Mutating a minibinder against a nucleotidyl transferase domain-containing protein

The target was a nucleotidyl transferase domain-containing protein with this sequence: MQAVILAGGKGTRLRPYTTVLPKPLVPIGDVPILEVILKQLARRGFREIVISTGHLSELIEAYFGNGQKWGLSIRYVTEPRPLSTAGALSLITGLHDNFLVMNGDILTTLPYRALYNFHVARKAAATIGIFAQAIEINYGVVRTRNGDHLDRFEEKPRLNHFVSMGVNVLNRSAIRHIPKEKPMAMPDLLKKLQQKKERVLCYKAAGTWFDIGSIEHYQIAQDYFEKHHAQFGL

The starting minibinder had this sequence: MTEEERELETLERLADLLEALVQALAEIVKEADLNDPEAREAIRDAILIIQYAYKRLAARMEEVEKRMERRR

This is the structural model for those sequences.
Amino acid sequence: MQAVILAGGKGTRLRPYTTVLPKPLVPIGDVPILEVILKQLARRGFREIVISTGHLSELIEAYFGNGQKWGLSIRYVTEPRPLSTAGALSLITGLHDNFLVMNGDILTTLPYRALYNFHVARKAAATIGIFAQAIEINYGVVRTRNGDHLDRFEEKPRLNHFVSMGVNVLNRSAIRHIPKEKPMAMPDLLKKLQQKKERVLCYKAAGTWFDIGSIEHYQIAQDYFEKHHAQFGL
Amino acid sequence: MTEEERELETLERLADLLEALVQALAEIVKEADLNDPEAREAIRDAILIIQYAYKRLAARMEEVEKRMERRR
């Protein structure tokens, strides 16, 4: 099985200042988060890895090399300019008929093989890994009726939504919708597939998914990973 | 300037130093012979050392900022 890792962005600045290390090299436990991802993928049968790189690509390539240390075959494709999360795929040759594509900074227990098998069995053009998130609104939320009557007042409600995890499986045919060497975000590709009435499915993940976009969330992820290391299948 | 503000300023200067080290390491890696296994391991070790330093620095900066928030 083949996986594509999207590691070309500068990343969001974490306090204190992750602008120095590319997001895939940000530590979780005692190793880069991308090392955790690669170990998970290797155990699940994803032996062919393509890493799309940009900012500080030479450090990523020096750290991971050809992947032999983890039983992988890794090759690198360097973005000449930022192409975003789908646009980078336009530079990649030798894609399998179906392949996993994910961000290089995801900490999750998502069963990558099960997601892949779901996609293939259902003959999807794309399958989105989704996760249930509860978001608390720190205000009174008011709903009006007939313009100006109070209909509902909810103090600090919790909204439940499924969010995209940054982990997808694509059929290679989806690449035809990606302009060569032009920026395109993964959500825009997925919406375009839907507009063309192609089969876009959602895989509801159980377990754990961490957004490491803030220092608070990063600390929570660190503590969880150290306490629950075995859950990550390493 | 408070003690917390002074400490945070020092931690930010340490972050700037680590940034300079990463840039220097990236320049060295561009010229390195990555066919030498010992050179590759030394480069990996350097990246891990920098990574560890950032982890500790991040944790300390967050602690200082929480103290500043509690004083407001």

Every structure and change in binding described here was predicted by a computational model, not measured.

The first mutant changed arginine 44 to glycine in the binder's second helix. The arginine had lain against the target's Tyr63 and hydrogen-bonded to its backbone, close to the like-charged Lys69. The mutation was expected to hurt, so the starting design remained the baseline. No reliable binding pose emerged, but glycine probably gave up those contacts and loosened the helix.

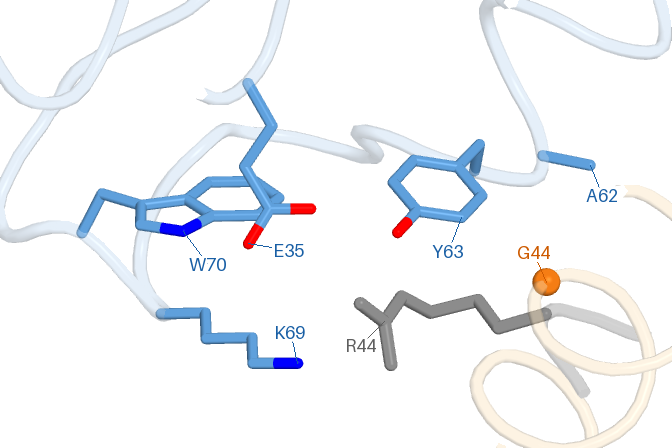
Arginine 44 to glycine near the target's Tyr63 and Lys69, with the old side chain gray, the new one orange and target residues blue. Each close-up shows one of several predicted models, with close polar atoms joined by dashes; the description keeps to bonds found in a majority of the models.

The next mutant combined valine 29 to isoleucine in the first helix with isoleucine 50 to valine and glutamine 51 to tyrosine in the second. On the target, Val29 had touched Glu58, Ile50 had grazed Leu21, and Gln51 had met Pro27 and Pro32. Together the mutations were expected to hurt. The complex could not be modelled with confidence; tyrosine may have crowded the prolines, but its effect was not isolated.

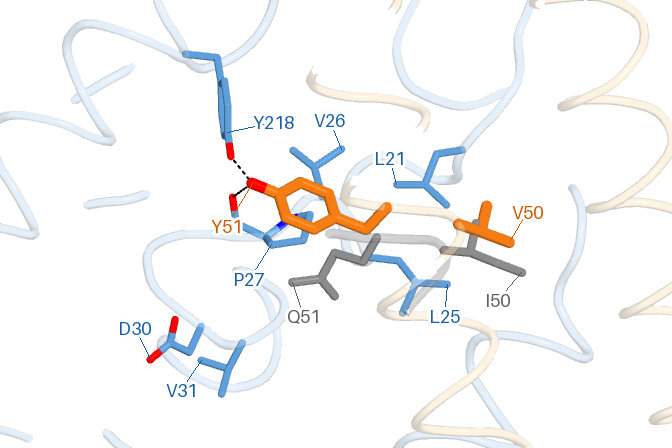
Glutamine 51 to tyrosine and isoleucine 50 to valine, with the target's Leu21, Leu25 and Pro27.

Arginine 44 to tyrosine revisited the binder's contact with the target's Tyr63 and Lys69. This was expected to hurt badly, and it left the pose uncertain. With both glycine and an aromatic ring faring poorly, the position seemed to suit arginine's flexible reach toward the target backbone.

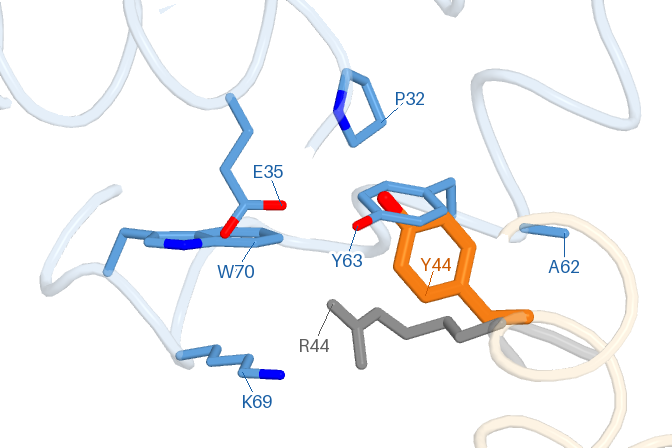
Arginine 44 to tyrosine, overlaid on the earlier design's pose beside the target's Tyr63 and Lys69.

In the first helix, alanine 26 to isoleucine enlarged a side chain facing the target's Glu58 and Leu59. Predicted binding hardly moved, and the baseline stood. Isoleucine kept only Leu59, while the binder's Val29 lost Glu58, its Lys30 lost a salt bridge to that glutamate, and its Tyr54 lost Leu21. Those contacts appeared dispensable, or were offset by the larger side chain.

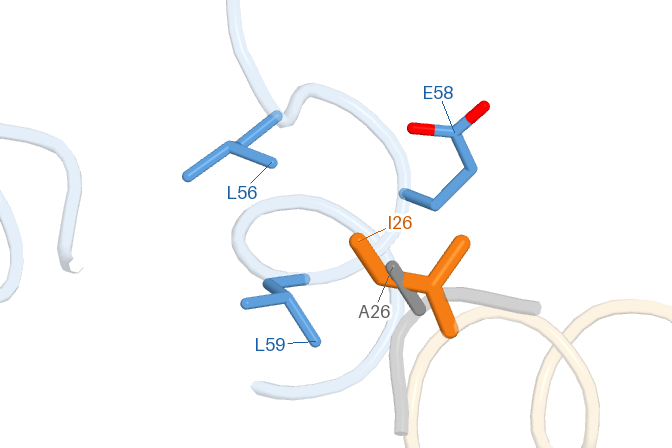
Alanine 26 to isoleucine, with the target's Leu56, Glu58 and Leu59.

One turn along, lysine 30 to histidine replaced the residue that lay against the target's Glu58 and paired with its charge. The swap was expected to hurt, and it gave no dependable structure. Losing the salt bridge was an incomplete explanation, since the previous mutant had shed it harmlessly; histidine's shape or weaker preference for helices may have mattered.

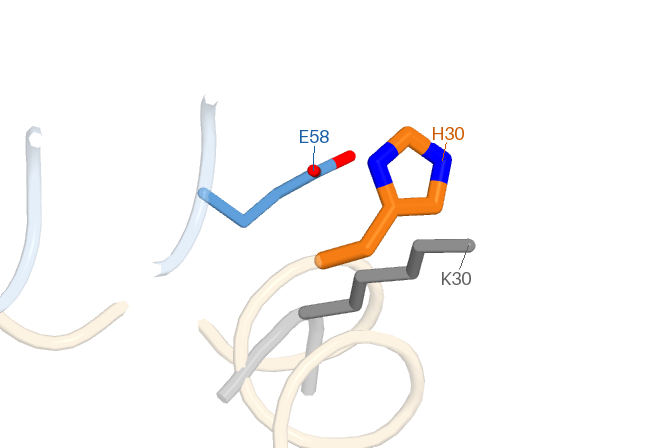
Lysine 30 to histidine beside the target's Glu58.

Leucine 48 to histidine, tyrosine 54 to arginine and glutamate 62 to aspartate came together along the second helix. Leu48 had rested on the target's Tyr63, Tyr54 on its Val20 and Leu21, and Glu62 on its Ile215. The combination was expected to hurt severely. Putting arginine's charge into a hydrophobic patch was a plausible cause, though without a trustworthy pose or separate mutants the blame could not be assigned.

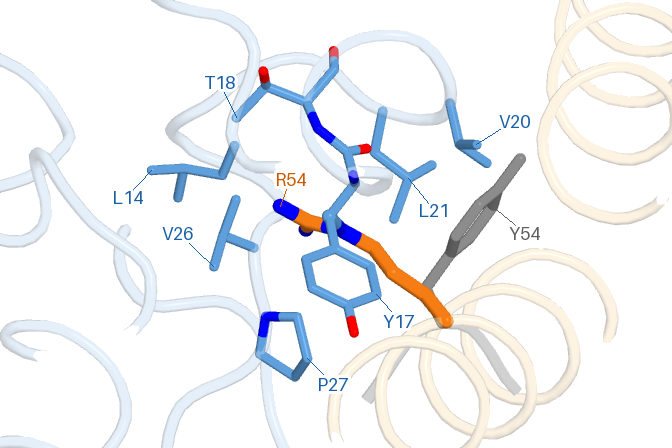
Tyrosine 54 to arginine among the target's Leu14, Val20, Leu21 and Pro27.

Glutamate 62 to tyrosine altered just the residue touching the target's Ile215. It was expected to help, and this mutant became the baseline. Tyrosine kept Ile215 and extended to Glu216 and Gln219 on the same target helix. Elsewhere, the binder's Ile47 reached Leu59 and its Lys55 gained a salt bridge to the target's Asp30. The ring probably covered more surface while removing a negative charge near Glu216.

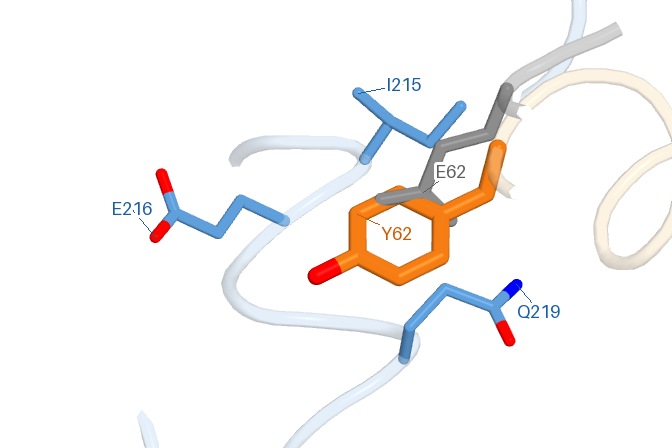
Glutamate 62 to tyrosine, with the target's Ile215, Glu216 and Gln219.

Isoleucine 47 to glycine then removed a second-helix side chain that contacted the target's Leu59 and Tyr63. It was expected to hurt a great deal. The binder could no longer be placed confidently, probably because glycine left a hole in the hydrophobic contact and made the helix more flexible.

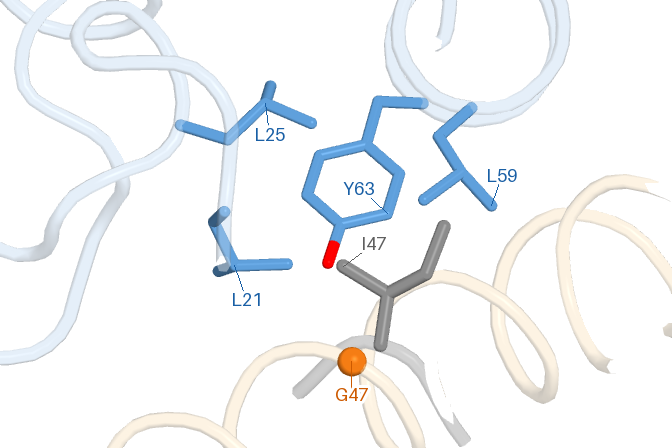
Isoleucine 47 to glycine near the target's Leu59 and Tyr63.

A turn away, glutamine 51 to methionine replaced an amide that hydrogen-bonded to the backbone of the target's Leu25 and sat against Pro27 and Pro32. The mutation was expected to help, and it joined Tyr62 in the baseline. Methionine retained both prolines and added the target's Val31. The binder's Glu19 also gained Thr18, and its Tyr54 and Leu57 gained Leu14. In this largely nonpolar site, flexible hydrophobic packing seemed worth more than the hydrogen bond.

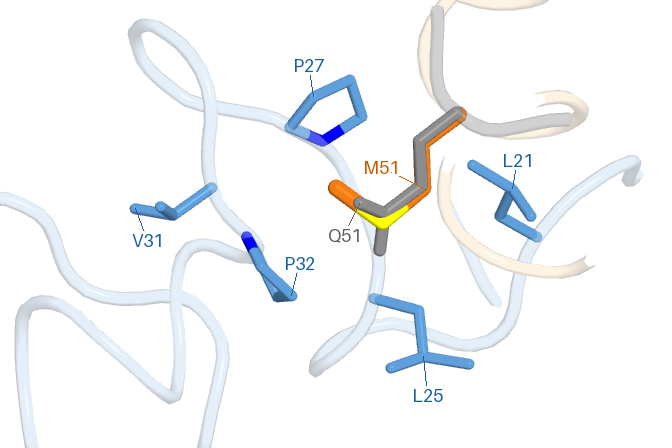
Glutamine 51 to methionine, with the target's Leu25, Pro27, Val31 and Pro32.

Glutamate 12 to aspartate shortened a first-helix residue that formed a salt bridge with the target's Arg15. No real change in binding was expected, and glutamate stayed. Aspartate only brushed the target's Arg15 and Pro16, and the binder's Arg44 lost its backbone hydrogen bond to Tyr63. Neither polar link seemed essential, suggesting that Arg44 offered more than that bond alone.

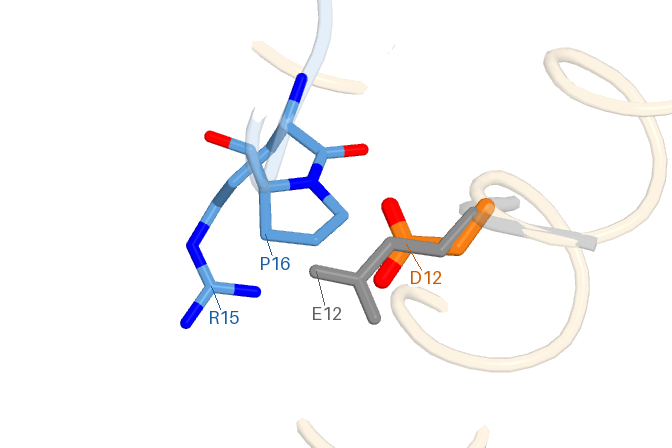
Glutamate 12 to aspartate beside the target's Arg15 and Pro16.

Another mutant carried aspartate 16 to tyrosine, lysine 30 to histidine and isoleucine 47 to arginine. Asp16 had hydrogen-bonded to the target's Thr18, Lys30 had paired with its Glu58, and Ile47 had nestled against its Leu59 and Tyr63. This set was expected to hurt greatly, and no convincing pose resulted. Histidine had already been unfavorable alone, and a charge at the hydrophobic position 47 may have compounded the damage.

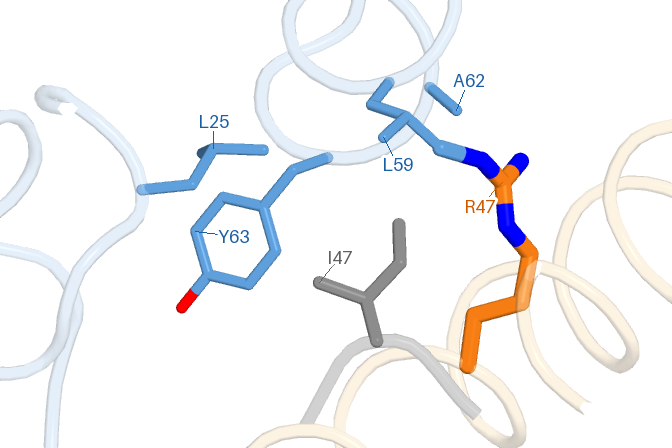
Isoleucine 47 to arginine, with the target's Leu25, Leu59, Ala62 and Tyr63.

Leucine 48 to aspartate put an acid where the second helix leaned on the target's Tyr63. The predicted effect was neutral, so the baseline kept leucine. Aspartate stayed against Tyr63 and added a hydrogen bond to it, while the binder's Glu19 lost Thr18 and its Leu57 and Met61 lost Leu14. The gain and losses may have cancelled.

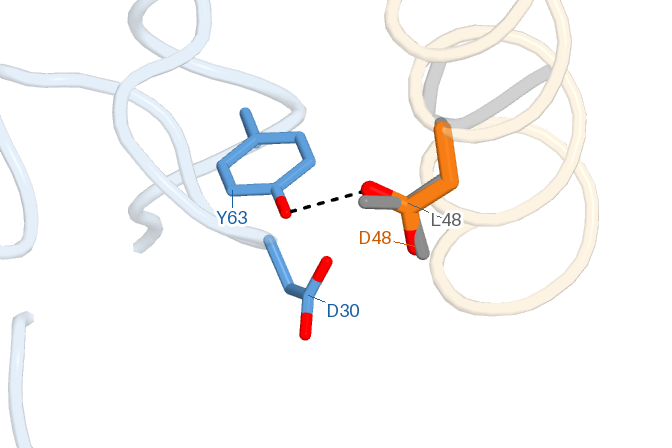
Leucine 48 to aspartate near the target's Asp30 and Tyr63.

Lysine 55 to glutamate reversed a charge in the second helix. The lysine had bridged the target's Asp30 and Glu226 and hydrogen-bonded to the backbone of Gly29. The reversal was expected to hurt sharply. Glutamate instead touched the target's Pro27 and hydrogen-bonded to Tyr218 and Gln222. Among other shifts, the binder's Tyr52 picked up Asp30, while its Leu18, Glu19 and Tyr54 lost contacts. The new bonds apparently could not compensate for placing an acid where the target's acids had held a positive charge.

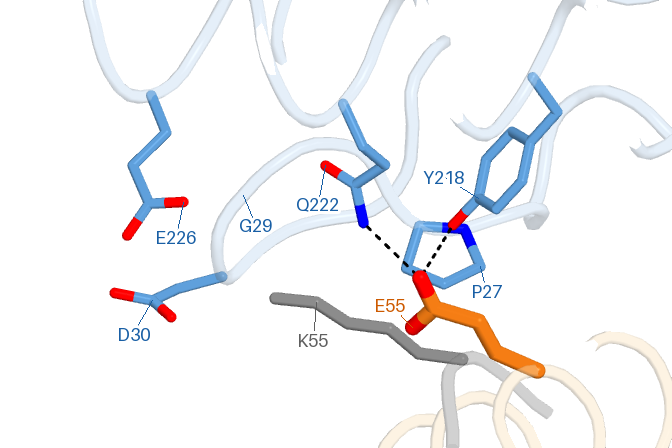
Lysine 55 to glutamate, with the target's Gly29, Asp30, Tyr218, Gln222 and Glu226.

Back in the first helix, glutamate 19 to valine changed a residue lying along the target's Thr18, Thr19 and Val20. It was expected neither to help nor to hurt, and was not kept. Valine reached only Val20, while the binder's Tyr54 gained the target's Val26. The threonine contacts probably contributed little.

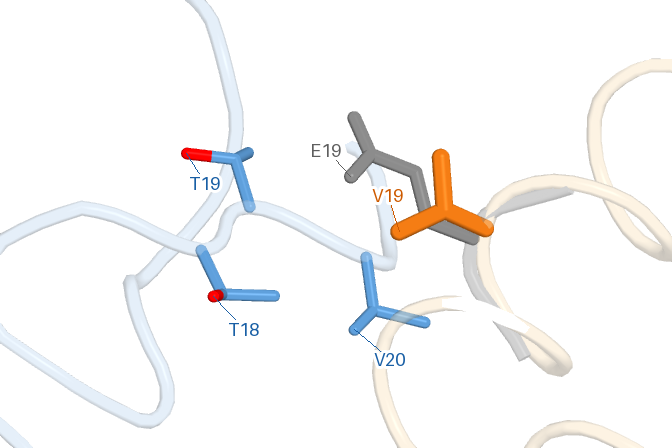
Glutamate 19 to valine alongside the target's Thr18, Thr19 and Val20.

Alanine 15 to phenylalanine added bulk where the first helix had only skimmed the target's Leu14, Thr18 and Val20. Binding was predicted to stay about level, and alanine remained. The ring settled on Thr18 and contacts shifted elsewhere: the binder's Tyr54 traded Leu14 for Val26, its Ala26 gained Glu58, and its Glu19 and Ile47 lost Thr18 and Leu59, respectively. The bulk seemed to redistribute packing without improving it.

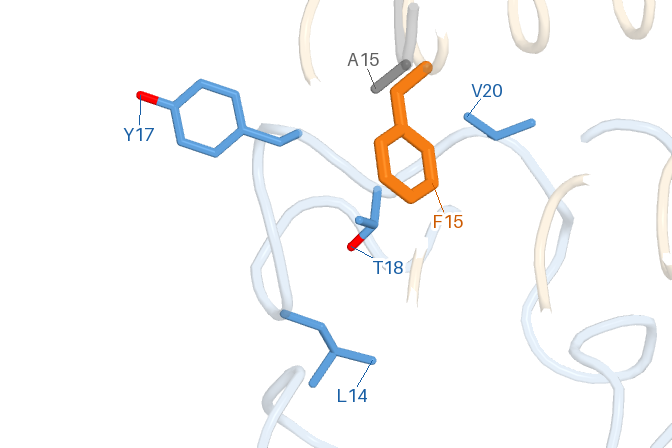
Alanine 15 to phenylalanine, with the target's Leu14, Thr18 and Val20.

Alanine 26 to glycine, lysine 30 to alanine and tyrosine 62 to glutamine were tried together. Ala26 had touched the target's Leu59, Lys30 had paired with its Glu58, and Tyr62 had covered its Ile215, Glu216 and Gln219. The trio was expected to hurt. Glycine made only glancing contact, alanine met Glu58 without a salt bridge, and glutamine held only Gln219, although the binder's Ala58 gained Ile215. Thinner packing was the likely cause, with no single mutation clearly responsible.

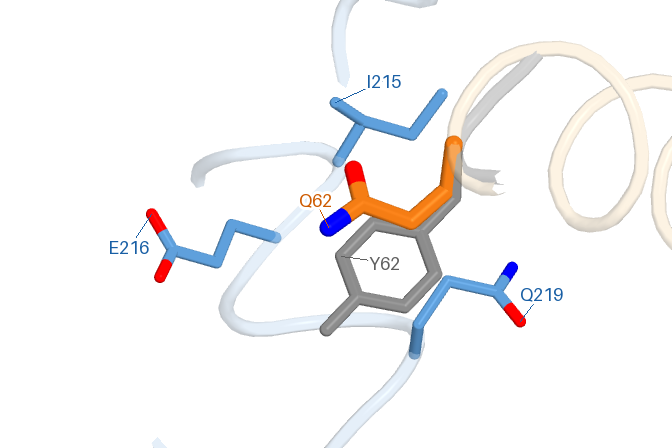
Tyrosine 62 to glutamine beside the target's Ile215, Glu216 and Gln219.

Next came leucine 8 to methionine and aspartate 16 to glutamate in the first helix, with leucine 48 to aspartate in the second. Leu8 had lacked a consistent partner, Asp16 had hydrogen-bonded to the target's Thr18, and Leu48 had touched its Tyr63. These mutations were expected to help, and all entered the baseline. Met8 reached the target's Arg15, Glu16 merely grazed Thr18, and Asp48 again hydrogen-bonded to Tyr63. The binder's Glu12 gained Pro16, its loop residue Leu34 gained Ala62, and its Met51 exchanged Val31 for Tyr63. Since Asp48 alone had been neutral, the benefit probably required one or both of the other mutations.

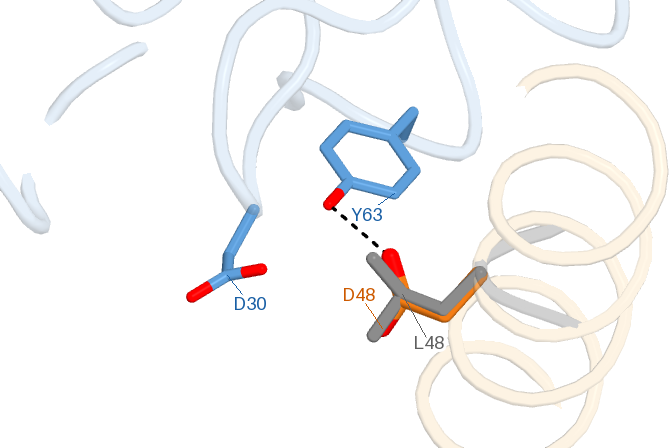
Leucine 48 to aspartate, with the target's Asp30 and Tyr63.

Methionine 61 to isoleucine introduced a branched side chain where the second helix met the target's Leu14 and Arg15. Little difference in binding was expected, and methionine was retained. Isoleucine kept Leu14 and swapped Arg15 for the target's Ile215, apparently an even trade.

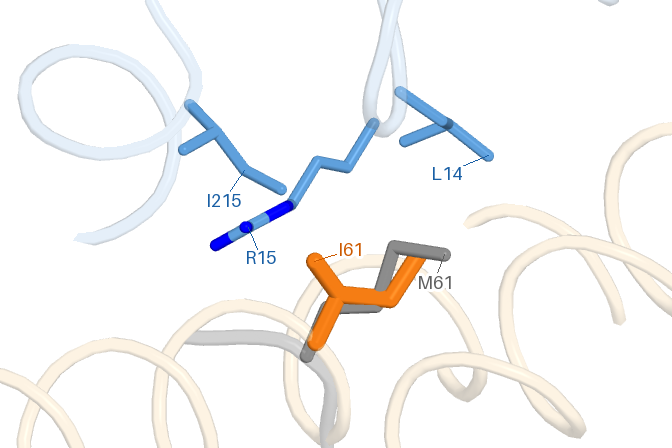
Methionine 61 to isoleucine among the target's Leu14, Arg15 and Ile215.

The best design carried leucine 8 to methionine, aspartate 16 to glutamate, leucine 48 to aspartate, glutamine 51 to methionine and glutamate 62 to tyrosine. It was predicted to bind far better than the start, with a confidently modelled interface. Its sequence was: MTEEEREMETLERLAELLEALVQALAEIVKEADLNDPEAREAIRDAIDIIMYAYKRLAARMYEVEKRMERRR

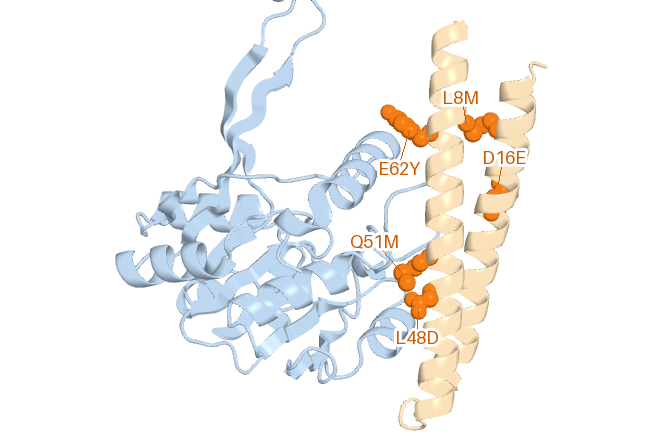
The final complex, with the target pale blue, the binder pale orange and side chains that differ from the start as orange spheres.

Overall, the predictions favored a binder whose second helix offered hydrophobic side chains at well-defined places: isoleucine at 47 against the target's Leu59 and Tyr63, methionine at 51 against its Pro27 and Pro32, and tyrosine at 62 across its Ile215, Glu216 and Gln219. The binder's Tyr54 covered the target's Leu14, Val20 and Leu21, though it was never mutated alone. The predictions also favored lysine at 55, between the target's Asp30 and Glu226, and arginine at 44 beside its Tyr63.

Binder positions 12, 15, 19, 26, 48 and 61 tolerated the single substitutions tried, while Met8, Glu16 and Asp48 were favored as a group. The choices to avoid, by these predictions, were an acid at 55, glycine at 44 or 47, tyrosine at 44 and histidine at 30. Arginine at 47 or 54 also looked unfavorable, on the weaker evidence of combined mutations.